User: The target is the ATP-cone domain of the transcriptional repressor NrdR from Bordetella petrii.

Target sequence: PSVVKRNGSRSDYDTAKLRASLSLALRKRPVSTDQVDSVVARIEETLLASGQREVSTERIGELVMAELKKLDKVGYVRFASVYKNFEDIGE

Starting minibinder: SEAERQAKIARIKQLHRQLLEMVERFGEEPPNPEVDAEMLAKFDEMVQLLKETGEEAYVEFGAKNF

Computed backbone of the complex, before any changes:
């Protein structure tokens, strides 16, 4: 599917980008490559099951955070801190 | 009060900035239990403040731009 970025631009979905994002969040964490592979597979199955031709980066980020929360809490906090924007909170 | 709510919101933003600094600074280092505990504590405080200010949607994090 196509990935729609925050600025409205599009790119093709790329498994390598998803894996790199997970690896970055889990850098130096005690998480095996087999565990990361399983997370990627589950996210891809969820996206496929949705049947949507386009998916937002926000949706992918939500799926990643849900998986990281179960896998490694520090990795989850790292990812969530980087992906979230609180500038508009309280407005 | 609104003043108390705004102070909590300011604290949320401060904690977020501190977490980003910790990710950048410590993300390339071997696991350190003290750093891990500090990051988790800051994140937990931020989540608690989000709940107290009525901003629970940010807890589930797709930050809703509705």

Model: All structures and binding effects here are computed, not measured.

User: Should the binder's R5Q/V23Y/L40E be considered a gain-of-binding variant?

Model: No, it is predicted to lose binding heavily. In the parent, meaning the best design so far, binder V23 rests against target R78 and L40 against target K73 and V74, while R5 only grazes target G90. The variant has no reliable pose, so no single substitution can be blamed.

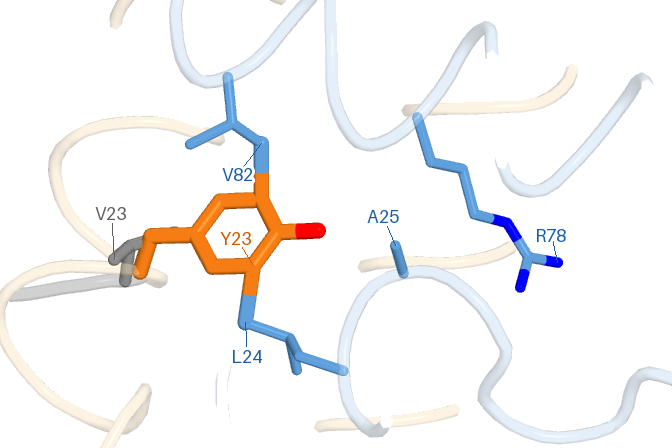
V23Y with the parent overlaid on the new pose, showing the old side chain in gray, the new in orange and target L24, A25, R78 and V82 in blue. Here and below, any dashes link polar atoms that lie close in one sampled model; the discussion ignores those that don't recur across predictions.

User: Does H16Y/L20A/E28D confer improved recognition of the target?

Model: No, predicted recognition worsens. Binder H16 hydrogen-bonds to the backbone of target S81 and K84, whereas tyrosine keeps only the contact with target F86. A20 gives up leucine's packing against target S81 and V82, and D28 trades a salt bridge to target R27 for contact with K28. The pose also shifts, obscuring each substitution's share.

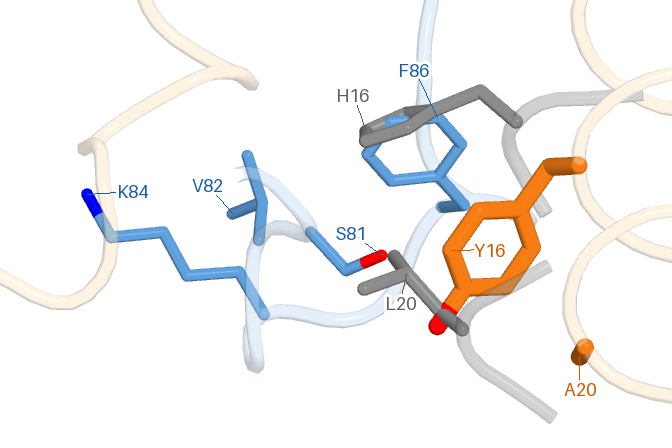
H16Y and L20A beside target S81, V82, K84 and F86.

User: So if I introduce L20I, does binding go down?

Model: No, it is predicted to hold steady. Leucine lies against target S81 and V82, while isoleucine just brushes S81. New contacts elsewhere, including binder F61 with target Y83, may compensate. The parent stays.

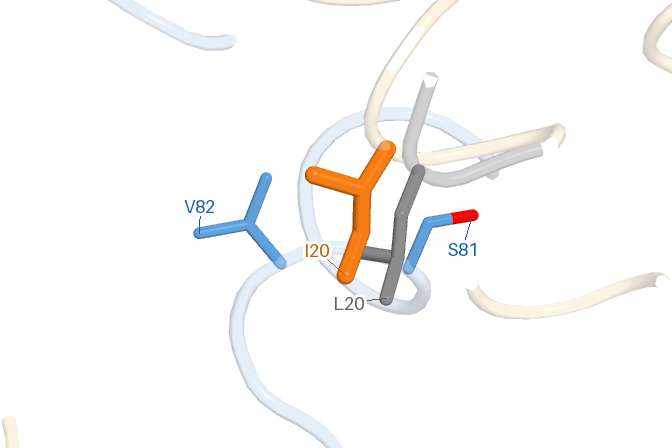
L20I beside target S81 and V82.

User: Would E28D alone be a stronger or a weaker candidate for binding?

Model: Stronger, by prediction, and it becomes the parent. Aspartate keeps the salt bridge to target R27 without glutamate's packing there, and binder F61 gains contact with target Y83. The shorter acid may hold the charge pair with less flexibility to lose.

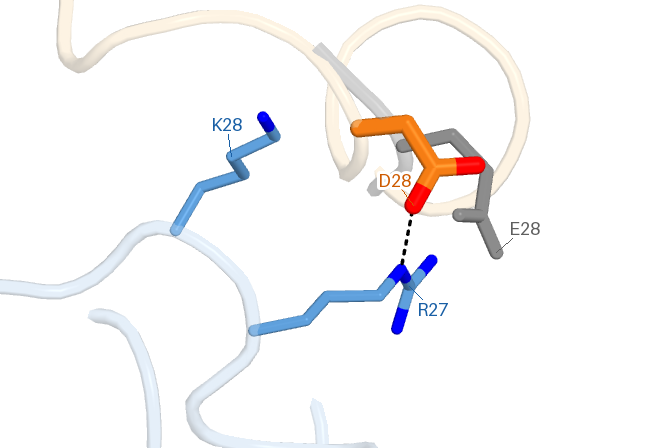
E28D beside target R27 and K28.

User: I need a binder at least as good as the parent. Does H16N/L40E/F61N clear that bar?

Model: No, it is predicted to fall far short, with no dependable pose. In the parent, H16 bonds to the target backbone, L40 meets target K73, and F61 meets target E58 and Y83. Making two hydrophobic contact residues polar plausibly costs packing, though this trial cannot separate the three effects.

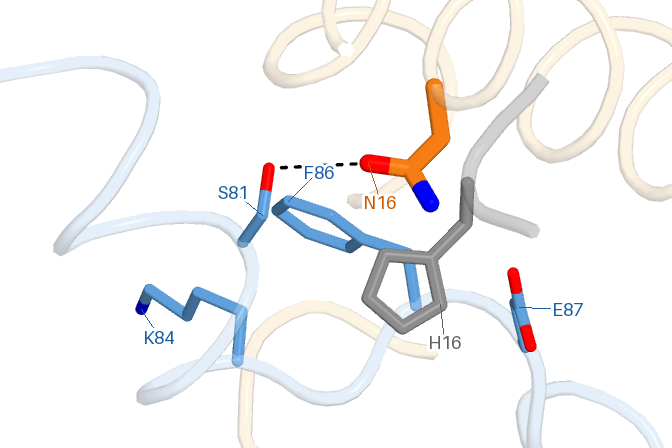
H16N beside target S81, K84, F86 and E87.

User: Should F43V be considered a gain-of-binding variant?

Model: No, the predicted loss is large. Binder F43, on helix 2, spans target Y76, V77 and A80. Valine reaches only Y76, and the binder moves, losing its H16 bond to target S81. Valine seems too small to cover this helical patch.

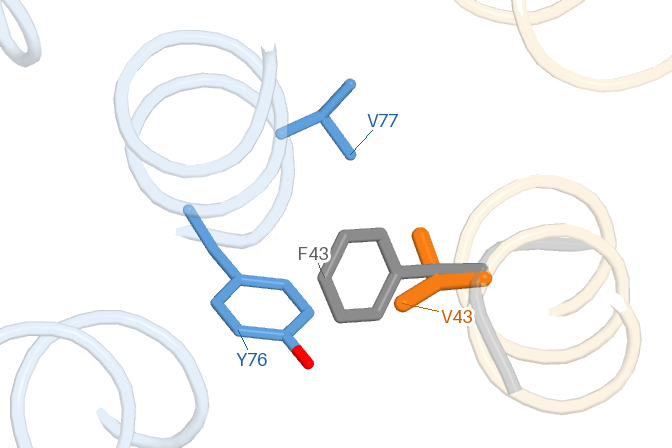
F43V near target Y76 and V77, with the parent overlaid on the new pose.

User: Does H16F improve recognition?

Model: No, modelled recognition worsens sharply. Phenylalanine still touches target S81 and F86, but cannot make histidine's hydrogen bonds to the S81 and K84 backbone, and the pose changes. This suggests that the ring's polar nitrogens help position helix 1.

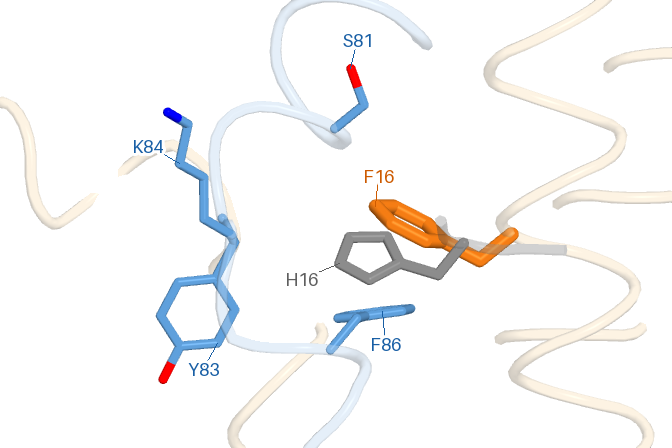
H16F beside target S81, Y83, K84 and F86.

User: If I introduce F66L, does binding go down?

Model: No, computed binding is about level, and the parent stays. The binder's last residue keeps target I60 and F79 while exchanging T57 for Y83. Leucine appears to serve this hydrophobic patch about as well as a ring.

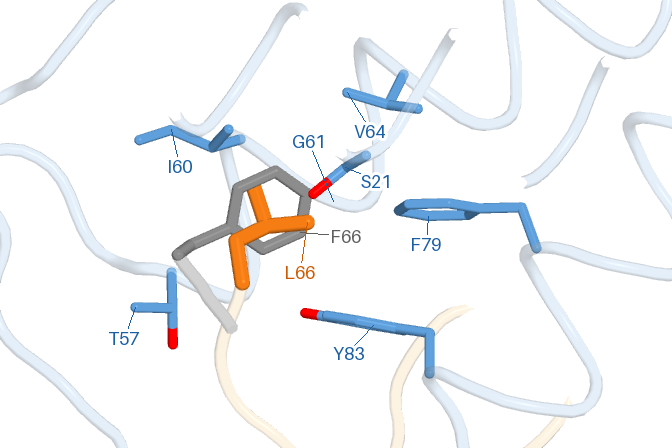
F66L among target T57, I60, F79 and Y83.

User: Would I12V/V47M/F66L be a stronger or a weaker candidate?

Model: Slightly stronger, the predictions suggest, and all three substitutions carry forward. Binder M47 reaches target F86, where valine had no lasting contact. V12 keeps target I89 but loses F86, and L66 keeps target I60 and F79 but loses T57. Methionine's length may help, although its effect is not isolated.

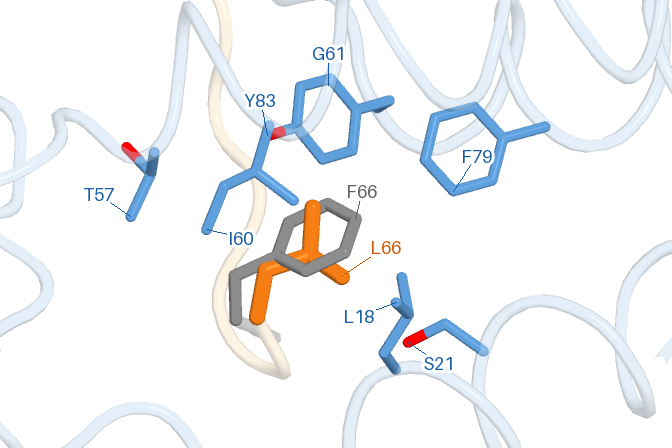
F66L with target S21, T57, I60, F79 and Y83.

User: Is M39Y at least as good as this parent?

Model: No, it is expected to fall far short. Binder M39 only skims target V77 and R78, yet tyrosine leaves no trustworthy pose. The contacts do not explain this; perhaps a rigid ring cannot fit where flexible methionine does.

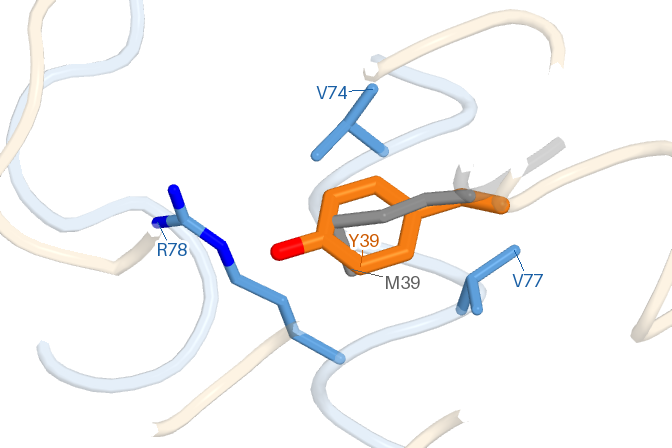
M39Y beside target V74, V77 and R78.

User: Does I9W/V59M/L66W count as a gain-of-binding variant?

Model: No, it loses much of its predicted binding. Binder W66 keeps target I60 but leaves F79 for residues including Y13 and K17. W9 keeps target I89 and trades G90 for V82 and K84, while M59 moves from target K84 and F86 to S81 and V82. The added bulk may displace the binder, whose K13 loses its bonds to the target backbone.

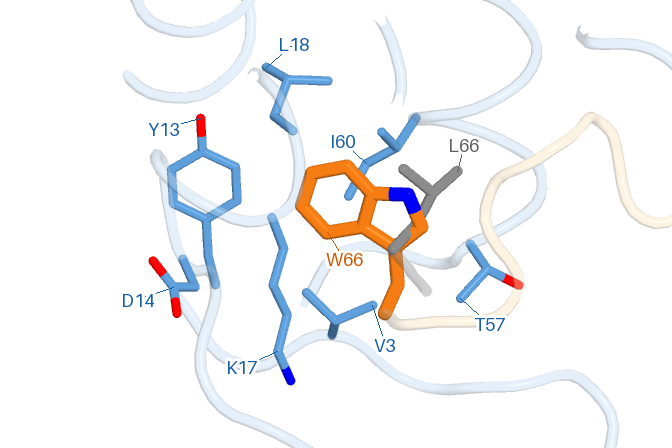
L66W among target V3, Y13, K17, L18 and I60.

User: Does M47L/A63W/K64W confer better recognition?

Model: No, predicted recognition is far poorer. Binder L47 loses methionine's contact with target F86. W63 leaves target Y83 for V3, S21, I60 and F79, and W64 spreads around target Y13 and K17, where lysine had scarcely touched K5. These new contacts come with a shifted pose that loses binder H16's bond to target S81.

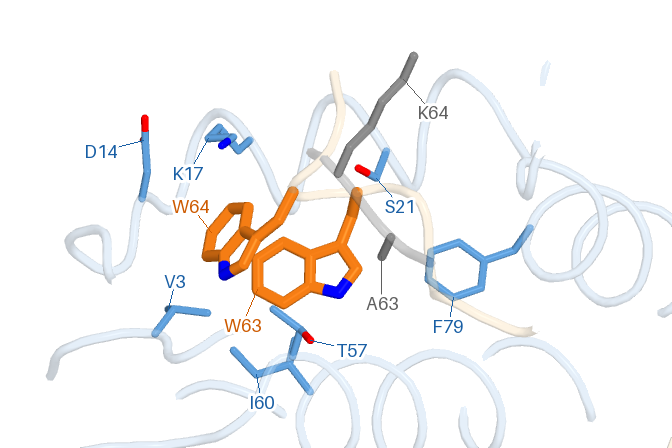
K64W and A63W among target V3, K17, S21, I60 and F79.

User: So with E55I, does binding go down?

Model: Yes, it is predicted to drop. Binder E55 touches target I89 and hydrogen-bonds to the backbone of G90. Isoleucine keeps only the packing, and the pose moves, so the polar contact may help secure this end of the target.

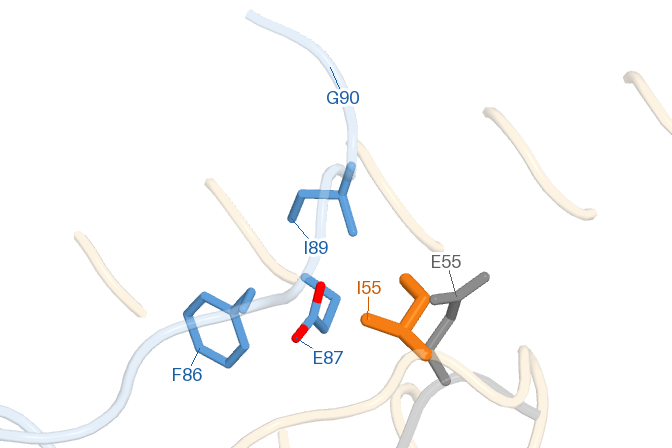
E55I beside target F86, E87, I89 and G90.

User: Would E60K make a stronger or a weaker candidate?

Model: Stronger, as modelled, and it becomes the parent. Lysine gives up the salt bridge to target R6 but still lies against it, keeps the backbone bond with target N85, and adds contact with target E58. Binder F61 also gains a backbone hydrogen bond to that glutamate. A positive side chain may suit this acidic neighbor, although no new salt bridge appears.

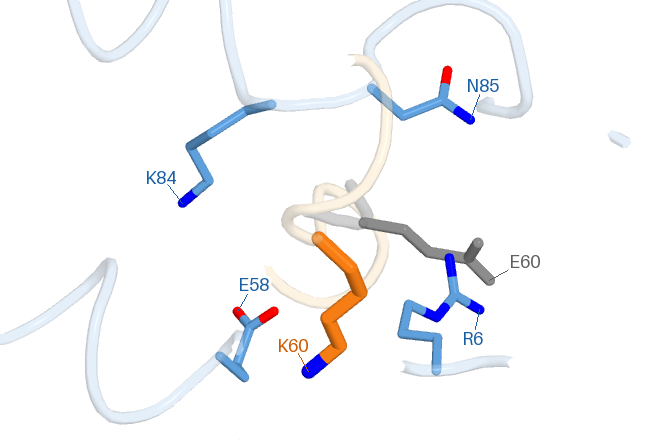
E60K beside target R6, E58, K84 and N85.

User: I need to at least match that parent. Does G62F clear the bar?

Model: No, it is predicted to miss widely. Binder G62 makes a backbone-to-backbone hydrogen bond with target Y83. Phenylalanine loses it and meets target A80, K84 and F86 in an altered pose. Having no side chain probably lets the loop approach closely or bend as needed.

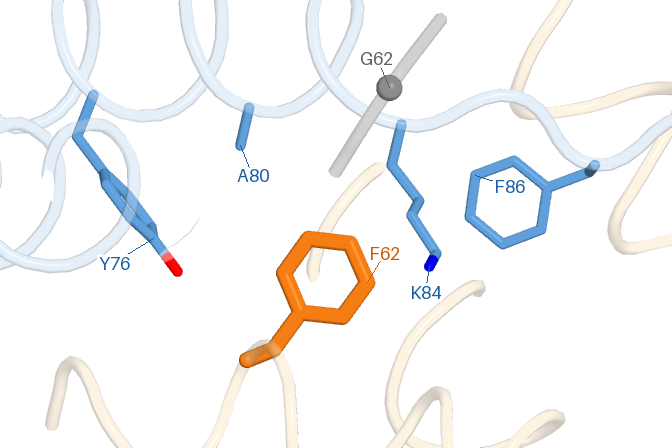
G62F near target Y76, A80, K84 and F86, with the parent overlaid on the new pose.

User: Should K13I/H16N/F43W be considered a gain of binding?

Model: No, it is a predicted loss. Binder I13 still touches target E87 but lacks lysine's hydrogen bonds to the E87 and I89 backbone. N16 keeps the bond to target S81 and loses the one to E87, while W43 retains phenylalanine's contacts and adds target F86. The missing hydrogen bonds are a plausible cause, but the substitutions are not separated.

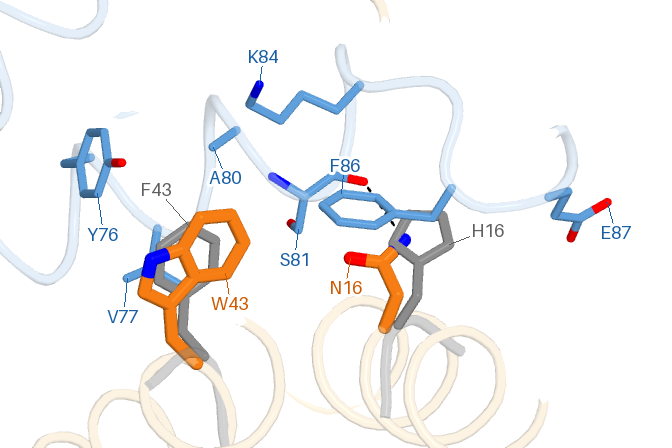
F43W and H16N among target Y76, V77, A80, S81, F86 and E87.

User: Does F43I improve recognition of the target?

Model: No, computed recognition is much worse. Isoleucine keeps target Y76 but loses V77 and A80, meeting K69 as the binder shifts. As with valine, a branched aliphatic side chain seems a poor replacement for the broad ring.

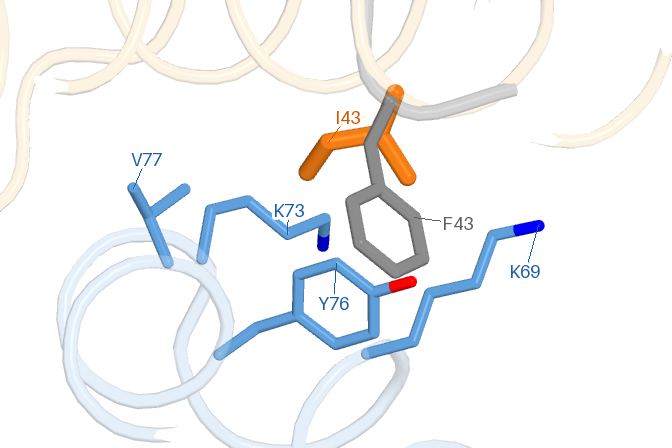
F43I near target K69, K73, Y76 and V77, with the parent overlaid on the new pose.

User: If I introduce M47F/F61Y/L66V, does binding go down?

Model: Yes, predicted binding drops steeply. Binder Y61 gains a hydrogen bond to target E62 but loses target G61, M65, F79 and K84. V66 retains only target I60, while F47 keeps target F86 and adds K84. Thinner hydrophobic packing along the binder's tail may outweigh the gains.

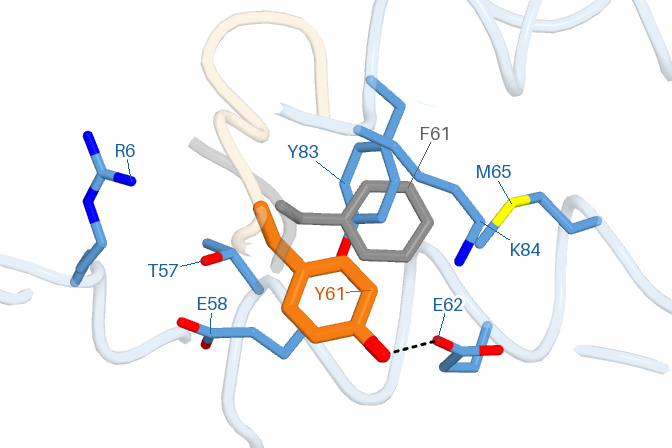
F61Y among target R6, E58, E62, M65 and Y83.

User: Which design ranks best overall?

Model: The I12V/E28D/V47M/E60K/F66L variant, which has a confidently modelled interface and is predicted to bind far better than the start.

Its sequence: SEAERQAKIARVKQLHRQLLEMVERFGDEPPNPEVDAEMLAKFDEMMQLLKETGEEAYVKFGAKNL

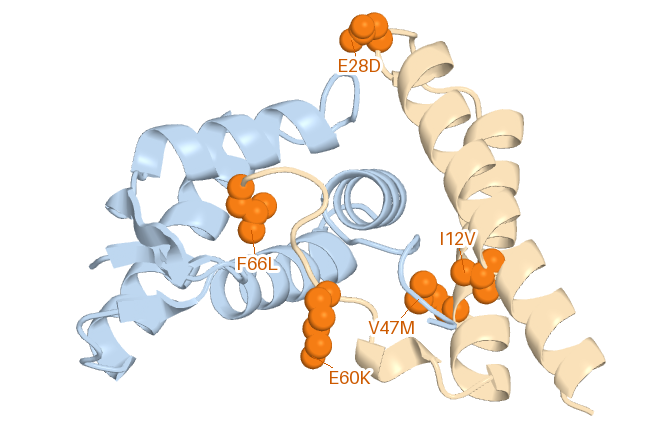
The final complex, with the target pale blue, the binder pale orange and side chains that differ from the start as orange spheres.

User: What does this target want from a binder?

Model: The predictions favor an aromatic ring at binder position 43, covering target Y76, V77 and A80, and histidine at 16, bonding to the backbone of target S81. Hydrophobic side chains at binder 9, 12, 46, 47 and 50 surround target F86 and I89, while binder K13 and E55 hydrogen-bond to that loop's backbone. Acids at binder 28 and 36 pair with target R27 and R29, with aspartate preferred at 28.

In the binder's tail, they favor lysine at 60 near target E58 and glycine at 62 against the backbone of target Y83. Phenylalanine at 61 and leucine or phenylalanine at 66 cover the patch around target F79.

They disfavor valine or isoleucine at binder 43, nonpolar replacements at 16 or 55, and rings at 39 or 62. Combinations that put glutamate at 40 or tryptophans in the tail also fare badly, even when the tryptophans find new contacts.